The target is ParE, a plasmid stabilization system protein from Flavobacterium.

Target sequence: MVFKVFLLPLAKKEINESIDFYESKRKGLGKEFLIHLTSYIKILKVYPHICAIKKLPHYRELPLKKFPFVIIFEISQNEVIVHSVFHTSRNSHKKP

The site is mostly helical, with some strand and loop residues, and mixes hydrophobic and polar side chains with several lysines. The binder is a helical minibinder of 90 residues.

Starting design: GVEETIRELLRNPSFTPEDIVRILVNVFGFDADEILREALRQGVAPEAEIRRALVEAEAELARIFGEAAELARGLSLAETRDLLLELARQ

Computed backbone of the complex, before any changes:
């Protein structure tokens, strides 16, 4: 079964901000971040239930291996709703 | 850690040993040797089954990452972002 993944506005904003940040550090690093993130979107499309609920009532977390980010999402019917692509070391107190 | 994660996953009777190993590799990113030792200690499955599941999970992960990189080869930054959005929608 394949899930549709919907990125909410905050998640899209965070992705764009992260791209800009990494490109400012090194040309091409933002693309590396996007490719890495794409791999995790593919995981969510197939196995979203394997991420346990970490924050009540329904939020689940999927940490990225190569970048200090966590995908914060929920599952509704056959859809994955991504609330945030959250930078774990910069914004821990603002986590949704 | 891996010890507590395996204990938690075992509480879900719907997860097969293969599901547990896949989660430990693909979602949590634990080390394969650490997974093997702890899964054996907690009696998740016979050693041969755990080893087979590890090989399959690592191959699956490599395929997923390789596919993403190949699809993005030659794309601009903006095109790569569009690829991610399109893939999510499918």
């Amino acid at each position: 079964m394949v899930f549709k993944v919907f990125l909410l506005p905050l998640a899209k904003k965070e992705i764009n901000e992260s791209i800009d940040f990494y490109e400012s550090k090194r040309k091409g690093l933002g693309k590396e971040f996007l490719i890495h993130l794409t791999s995790y979107i593919k995981i969510l499309k197939v196995y979203p239930h394997i991420c346990a609920i970490k924050k009540l009532p329904h939020y689940r977390e999927l940490p990225l291996k190569k970048f200090p980010f966590v995908i914060i999402f929920e599952i509704s019917q056959n859809e994955v709703i991504v609330h945030s692509v959250f930078h774990t070391s910069r914004n821990s107190h603002k986590k949704p | 850690g891996v010890e507590e994660t395996i204990r938690e996953l075992l509480r879900n009777p719907s997860f097969t040993p293969e599901d547990i190993v896949r989660i430990l590799v693909n979602v949590f990113g634990f080390d394969a040797d650490e997974i093997l030792r702890e899964a054996l200690r907690q009696g998740v499955a016979p050693e041969a089954e755990i080893r087979r599941a590890l090989v399959e999970a690592e191959a699956e992960l490599a395929r997923i990452f390789g596919e993403a990189a190949e699809l993005a080869r030659g794309l601009s930054l903006a095109e790569t972002r569009d690829l991610l959005l399109e893939l999510a929608r499918q």

All structures and binding outcomes here come from computer models of the complex, not from measurements. Each step makes one mutation in the current lead, the best design so far, and compares the two.

## Step 1: E67G

Glu67, in binder helix 4, forms a salt bridge with target Lys42. In deciding which designs to keep, should we expect E67G to bind worse than the starting design?

Yes, it is predicted to bind worse, and Glu67 stays. The variant cannot be placed reliably on the target. Glycine removes the negative charge and tends to loosen helices, either of which may contribute.

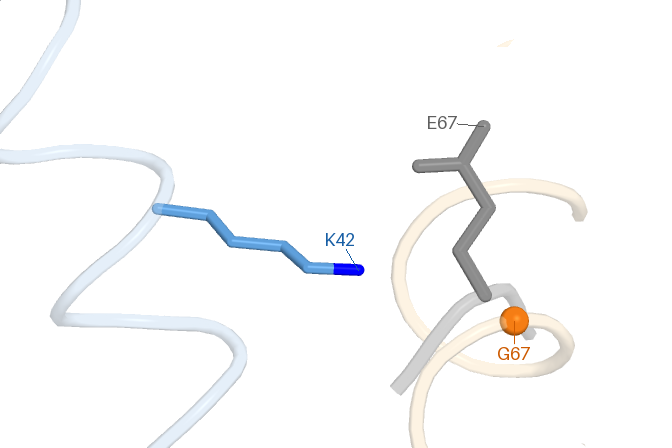
E67G beside target Lys42, with the old side chain in gray, the new residue in orange and the target's residues in blue. Here and below, any dashes link polar atoms that lie close in one sampled model; the discussion ignores those that don't recur across predictions.

## Step 2: L77V

Leu77, in binder helix 5, rests against target Ile19, Glu23, Gly30 and Lys31. Where does L77V belong: stronger binder, weaker binder or no change?

It is a predicted stronger binder and becomes the current lead. Val77 packs only against target Glu23. A shorter side chain may fit more comfortably, though the contacts alone do not explain the gain.

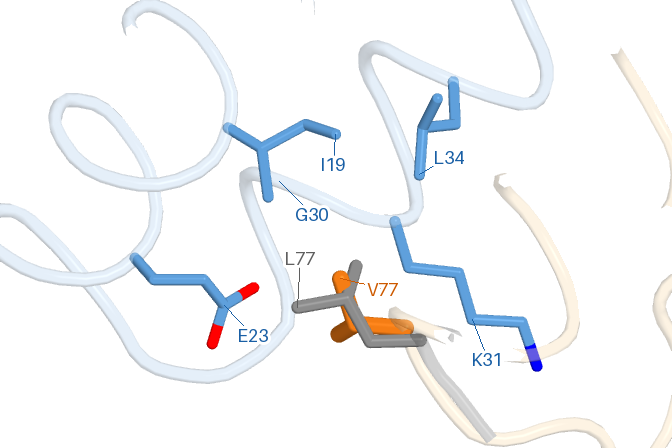
L77V with target Ile19, Glu23, Gly30 and Lys31.

## Step 3: Q90I

Gln90, the binder's last residue, only grazes target Lys4 and Lys45. Is Q90I worse at binding than the current lead?

Yes, it is predicted to be far worse and is dropped. No dependable binding arrangement emerges. A hydrophobic residue may suit this lysine-lined spot poorly, but such faint contacts do not explain so large a loss.

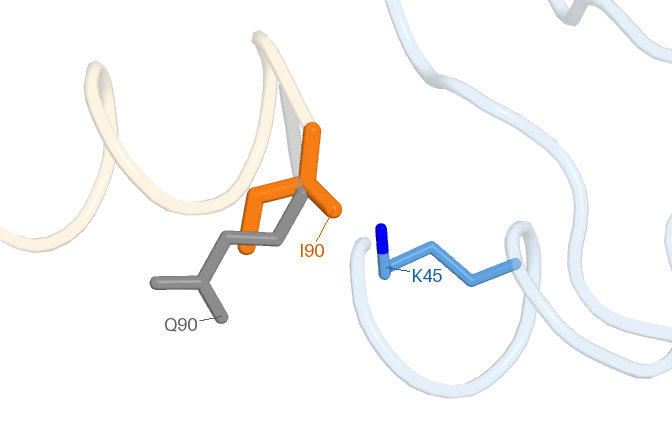
Q90I with target Lys45.

## Step 4: T80W

Thr80, in binder helix 5, lies against target Lys31 and Leu34. Does T80W raise, lower or preserve binding?

It sharply lowers predicted binding, so Thr80 stays. The binder's placement becomes uncertain, plausibly because tryptophan's double ring cannot fit the space threonine occupies.

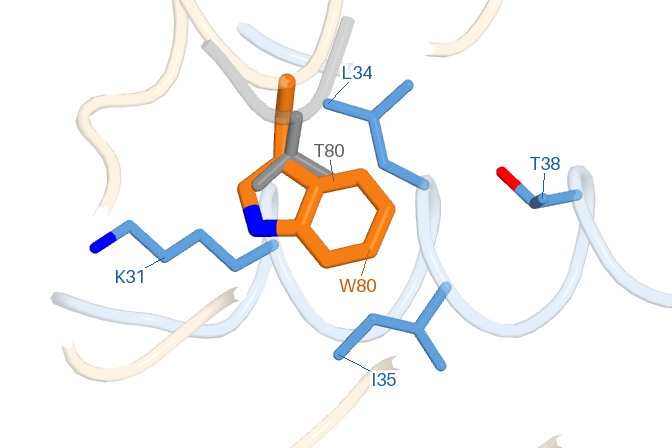
T80W with target Lys31, Leu34, Ile35 and Thr38.

## Step 5: F65H

Phe65, in binder helix 4, contacts target His36, Ser39 and Tyr40. Should F65H bind worse than the current lead?

No, it is expected to bind about equally well, and the lead is unchanged. His65 packs against target Ile35 instead, so its smaller, more polar ring may offer a workable substitute.

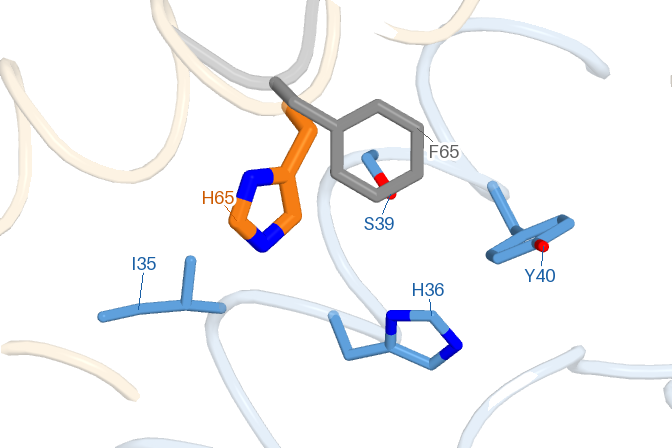
F65H with target Ile35, His36, Ser39 and Tyr40.

## Step 6: L87V

Leu87, in binder helix 5, makes a backbone hydrogen bond to target Lys45. Does L87V count as a stronger binder, a weaker one or no change?

It is modelled as stronger and is carried forward. Val87 keeps the bond and packs against target Thr38 and Lys42, while binder Leu84 loses contact with that threonine. The compact, branched side chain probably sits well against the target helix.

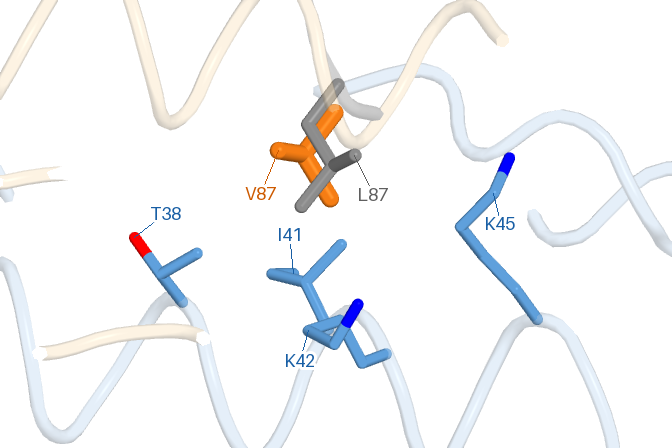
L87V with target Thr38, Ile41, Lys42 and Lys45.

## Step 7: L61R

Leu61, in binder helix 4, scarcely reaches target Ile43. Is L61R a poorer binder than the current lead?

No, it is predicted to be better and becomes the current lead. Arg61 hydrogen-bonds to target Tyr40, although binder Phe65 loses contact with target His36. Arginine's reach and polar tip likely help by making a bond that leucine cannot.

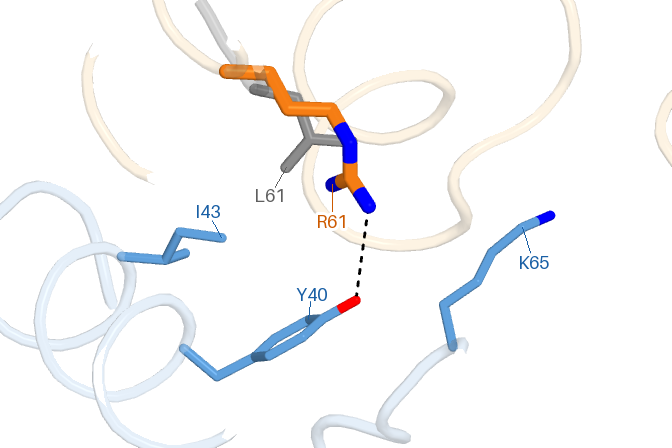
L61R with target Tyr40, Ile43 and Lys65.

## Step 8: I64W

Ile64, in binder helix 4, nestles among target Ser39, Lys42 and Ile43. Is binding raised, lowered or preserved by I64W?

Computed binding is greatly lowered, and Ile64 stays. Trp64 contacts target Ile43 and Tyr47. Binder Phe65 and Ala68 lose their packing against target Tyr40 and Ser39, respectively, and binder Arg61 nears the like charge of target Lys65. The bulky ring appears to disturb how the helix sits.

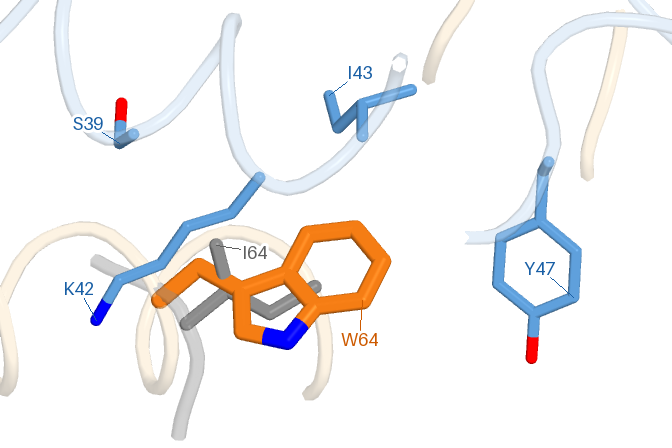
I64W with target Ser39, Lys42, Ile43 and Tyr47.

## Step 9: F65L

Binder Phe65 now rests on target Ser39 and Tyr40. When choosing what to keep, should we expect F65L to bind worse than the current lead?

Yes, the prediction is worse, and the mutation is dropped. Leu65 retains only the contact with target Ser39, and binder Arg61 sits near positively charged target Lys65. Leucine may lack the flat surface that phenylalanine and histidine both provide.

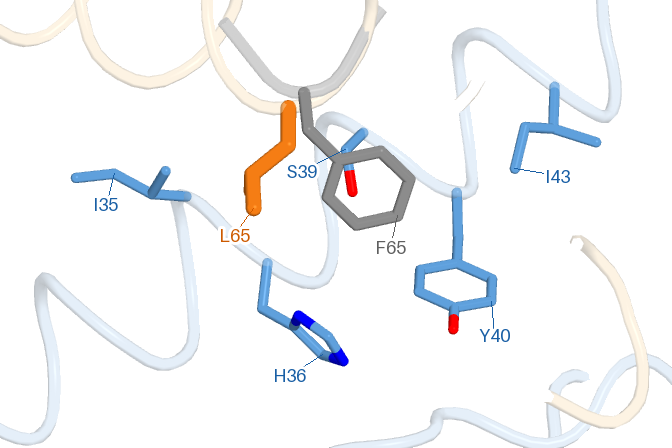
F65L with target His36, Ser39, Tyr40 and Ile43.

## Step 10: F65R

The ring of binder Phe65 still meets target Ser39 and Tyr40. How should F65R be classed: stronger, weaker or unchanged?

It is a predicted weaker binder, so Phe65 remains. Arg65 only brushes target Ser39, Tyr40 and Lys65. Together, the three substitutions suggest that this position prefers an aromatic ring.

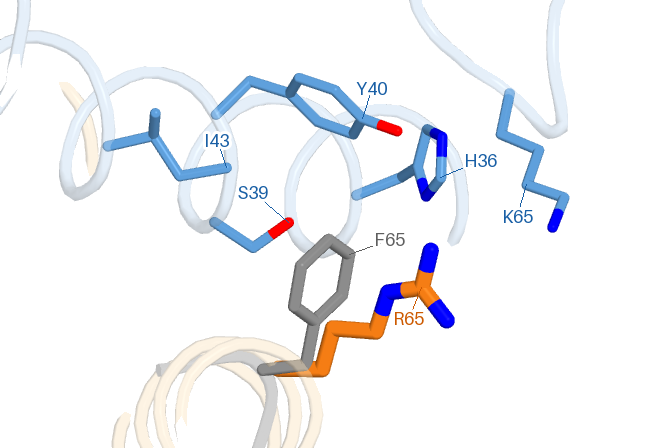
F65R with target Ser39, Tyr40 and Lys65.

## Step 11: V87F

Binder Val87 touches target Thr38 and makes a backbone hydrogen bond to target Lys45. Does V87F bind less well than the current lead?

Yes, modelled binding is worse, and Val87 stays. Phe87 keeps the bond and contacts target Ile41, Lys42 and Lys45. Binder Leu84 regains target Thr38, but binder Ile64 and Ala68 lose target Ile43 and Ser39, respectively. Since valine outranks both leucine and phenylalanine, bulk here may compromise the surrounding fit.

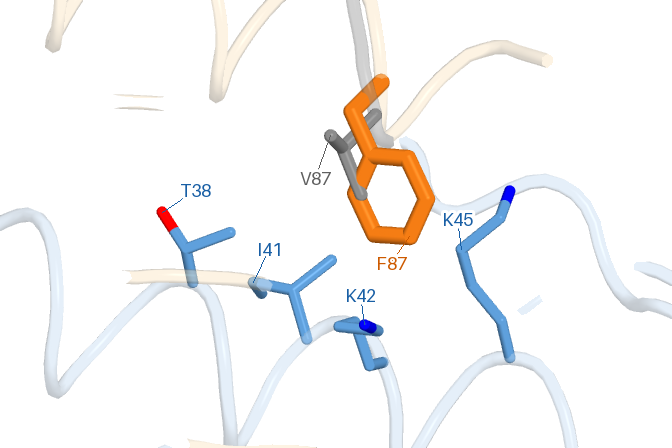
V87F with target Thr38, Ile41, Lys42 and Lys45.

## Step 12: V27A

Val27, in binder helix 2, packs against target Ile50 and Leu62. Will V27A raise, lower or preserve binding?

It roughly preserves predicted binding, and the lead keeps Val27. Ala27 only skims target Tyr40, Cys51, Leu62 and Pro63, suggesting that valine's closer packing adds little.

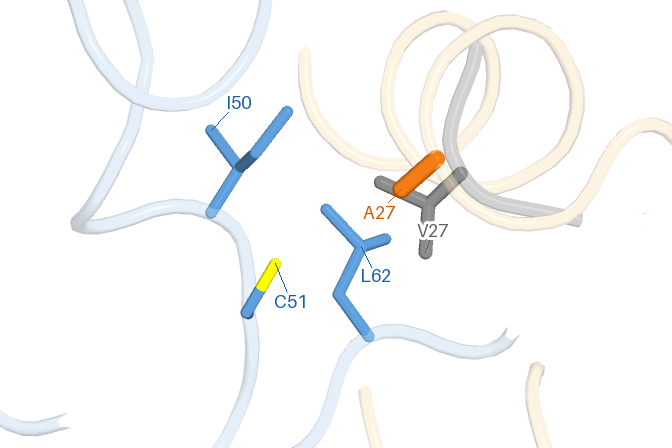
V27A with target Ile50, Cys51 and Leu62.

## Step 13: L75E

Leu75, in the loop between binder helices 4 and 5, makes a backbone hydrogen bond to target Lys31. Should L75E bind worse than the current lead?

No, the prediction is about the same, and Leu75 stays. Glu75 makes the same bond, which probably survives because it does not involve the binder's side chain.

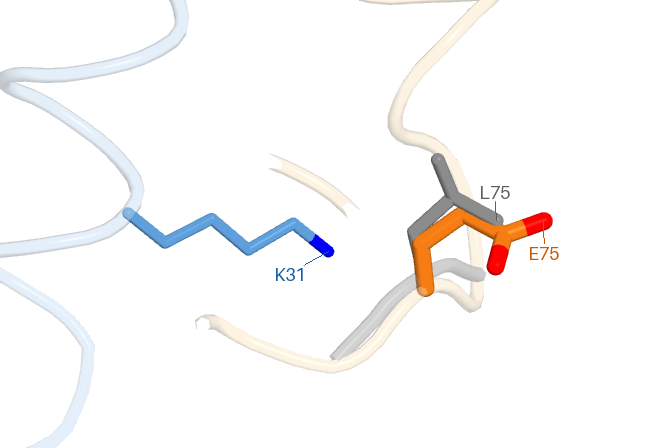
L75E with target Lys31.

## Step 14: I23G

Ile23, in binder helix 2, leans on target Ile50. Which describes I23G: stronger binder, weaker binder or no change?

It is computed to be stronger and becomes the current lead. Gly23 hardly meets target Tyr47 and Ile50, but binder Leu9 now packs against that isoleucine. Binder Glu60 loses its hydrogen bond and packing with target Tyr47. Removing the side chain may let this region settle differently, though the contacts give no clear explanation.

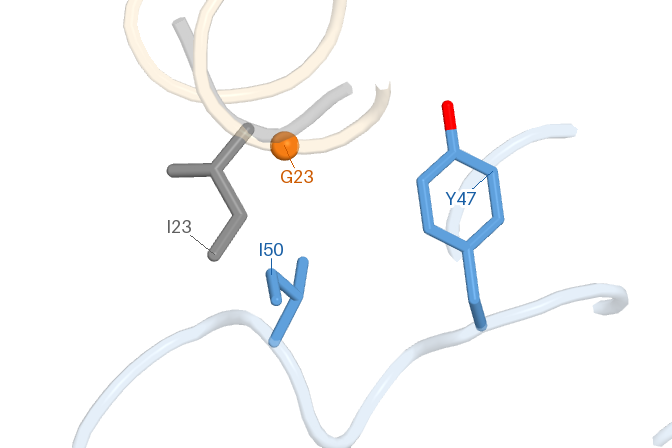
I23G with target Tyr47 and Ile50.

## Step 15: R61P

In the current lead, binder Arg61 only lightly touches target Tyr40 and Lys65. Is R61P worse at binding?

Yes, it is predicted to be much worse, so Arg61 stays. Pro61 has no consistent target contact. Binder Asn26 loses its hydrogen bond and packing with target Tyr47, while binder Glu60 regains a bond there, and binder Phe65 trades target Ser39 for Ile35. Proline, lacking a backbone amide hydrogen, likely distorts helix 4.

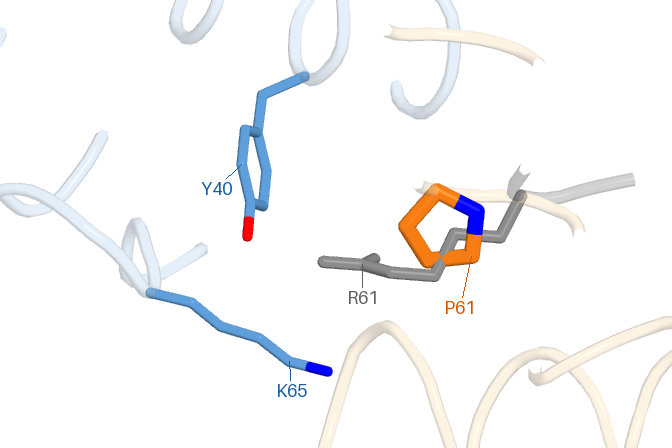
R61P with target Tyr40 and Lys65.

## Step 16: L85Y

Leu85, in binder helix 5, makes glancing contact with target Leu7. Does L85Y strengthen, weaken or preserve binding?

Modelled binding is roughly preserved, and the lead is unchanged. Tyr85 packs against target Leu7 and Lys12, and binder Arg81 gains a hydrogen bond to target Asn16. These added contacts apparently bring little net benefit.

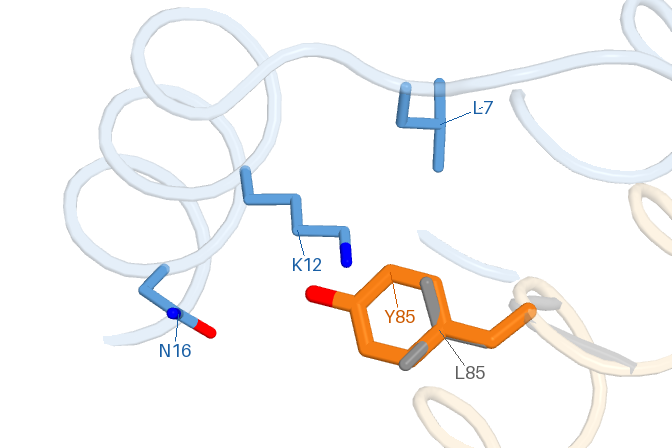
L85Y with target Leu7, Lys12 and Asn16.

## Step 17: R81A

Arg81, in binder helix 5, lies across target Ile19 and Leu34. Should we expect R81A to bind worse than the current lead?

No, predicted binding is about the same, and Arg81 stays. Ala81 still touches target Leu34, and binder Gln90 gains a backbone hydrogen bond to target Lys45. Neither length nor charge seems essential here.

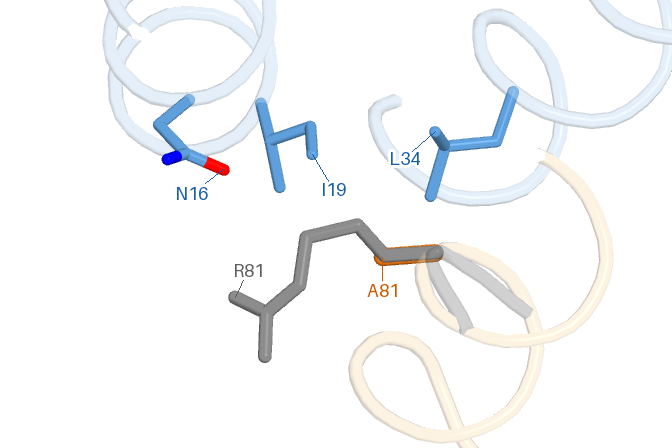
R81A with target Asn16, Ile19 and Leu34.

## Step 18: L84T

Leu84, in binder helix 5, contacts target Leu37. Is L84T best sorted as stronger, weaker or no change?

The prediction is essentially no change, so Leu84 remains. Thr84 keeps the contact and hydrogen-bonds to target Thr38, perhaps offsetting its smaller hydrophobic surface.

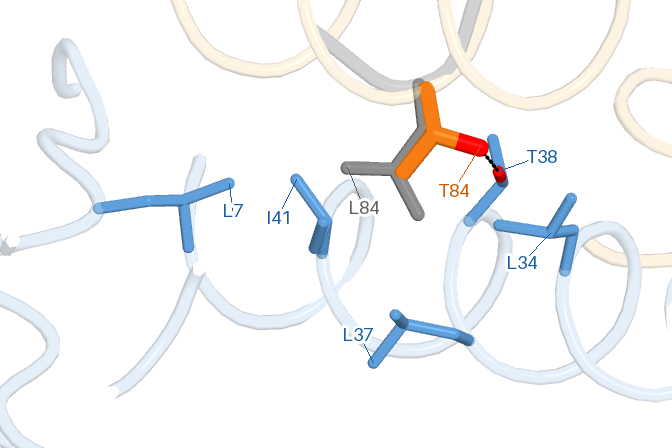
L84T with target Leu34, Leu37, Thr38 and Ile41.

## Step 19: R81K

Binder Arg81 still packs against target Ile19 and Leu34. Is R81K worse at binding than the current lead?

No, they are predicted to be comparable, and the lead stands. Lys81 keeps both contacts and hydrogen-bonds to target Asn16. With alanine also comparable, this position appears tolerant.

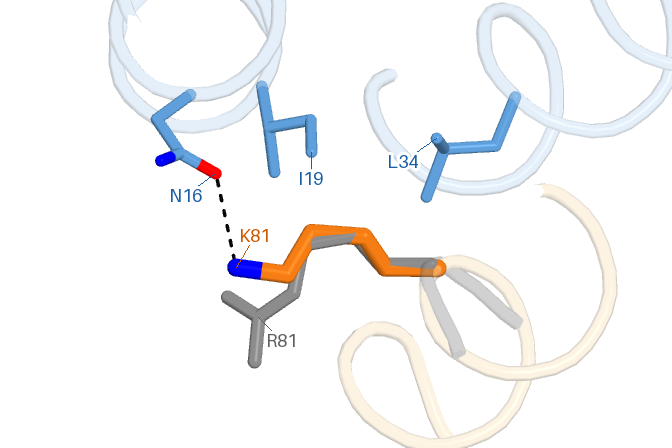
R81K with target Asn16, Ile19 and Leu34.

## What this target wants

The best design combines I23G, L61R, L77V and L87V. It is predicted to bind far better than the starting design, with a confidently modelled interface.

Final design: GVEETIRELLRNPSFTPEDIVRGLVNVFGFDADEILREALRQGVAPEAEIRRALVEAEAERARIFGEAAELARGLSVAETRDLLLEVARQ

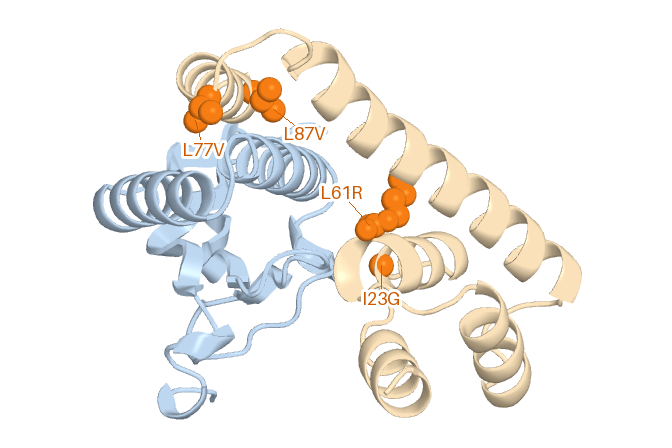
The final complex, with the target in pale blue, the binder in pale orange and the side chains that differ from the start as orange spheres.

The predictions favor binder helices 4 and 5 fitting closely along the target's helical stretch from Lys31 to Lys45. On helix 4, they favor isoleucine at 64 against target Ser39, Lys42 and Ile43, an aromatic ring at 65, and glutamate at 67 paired with target Lys42. Arginine is preferred at 61, although its hydrogen bond does not persist in the final model.

On helix 5, the predictions favor compact side chains: valine at 77 beside target Glu23, threonine at 80 against target Lys31 and Leu34, and valine at 87 against target Thr38 and Lys42. Backbone hydrogen bonds link binder Ala72 and Leu75 to target Lys31, binder Val87 and Ala88 to target Lys45, and Ala88 also to target Val5. Glycine is favored over isoleucine at binder position 23, while binder Leu9, Phe15, Arg22, Asn26 and Val27 cover the patch around target Tyr47 and Ile50.

Binder positions 27, 75, 81, 84 and 85 tolerate the mutations tried. The predictions argue against tryptophan at 64 or 80, phenylalanine at 87, leucine or arginine at 65, proline at 61, glycine at 67 and isoleucine at 90.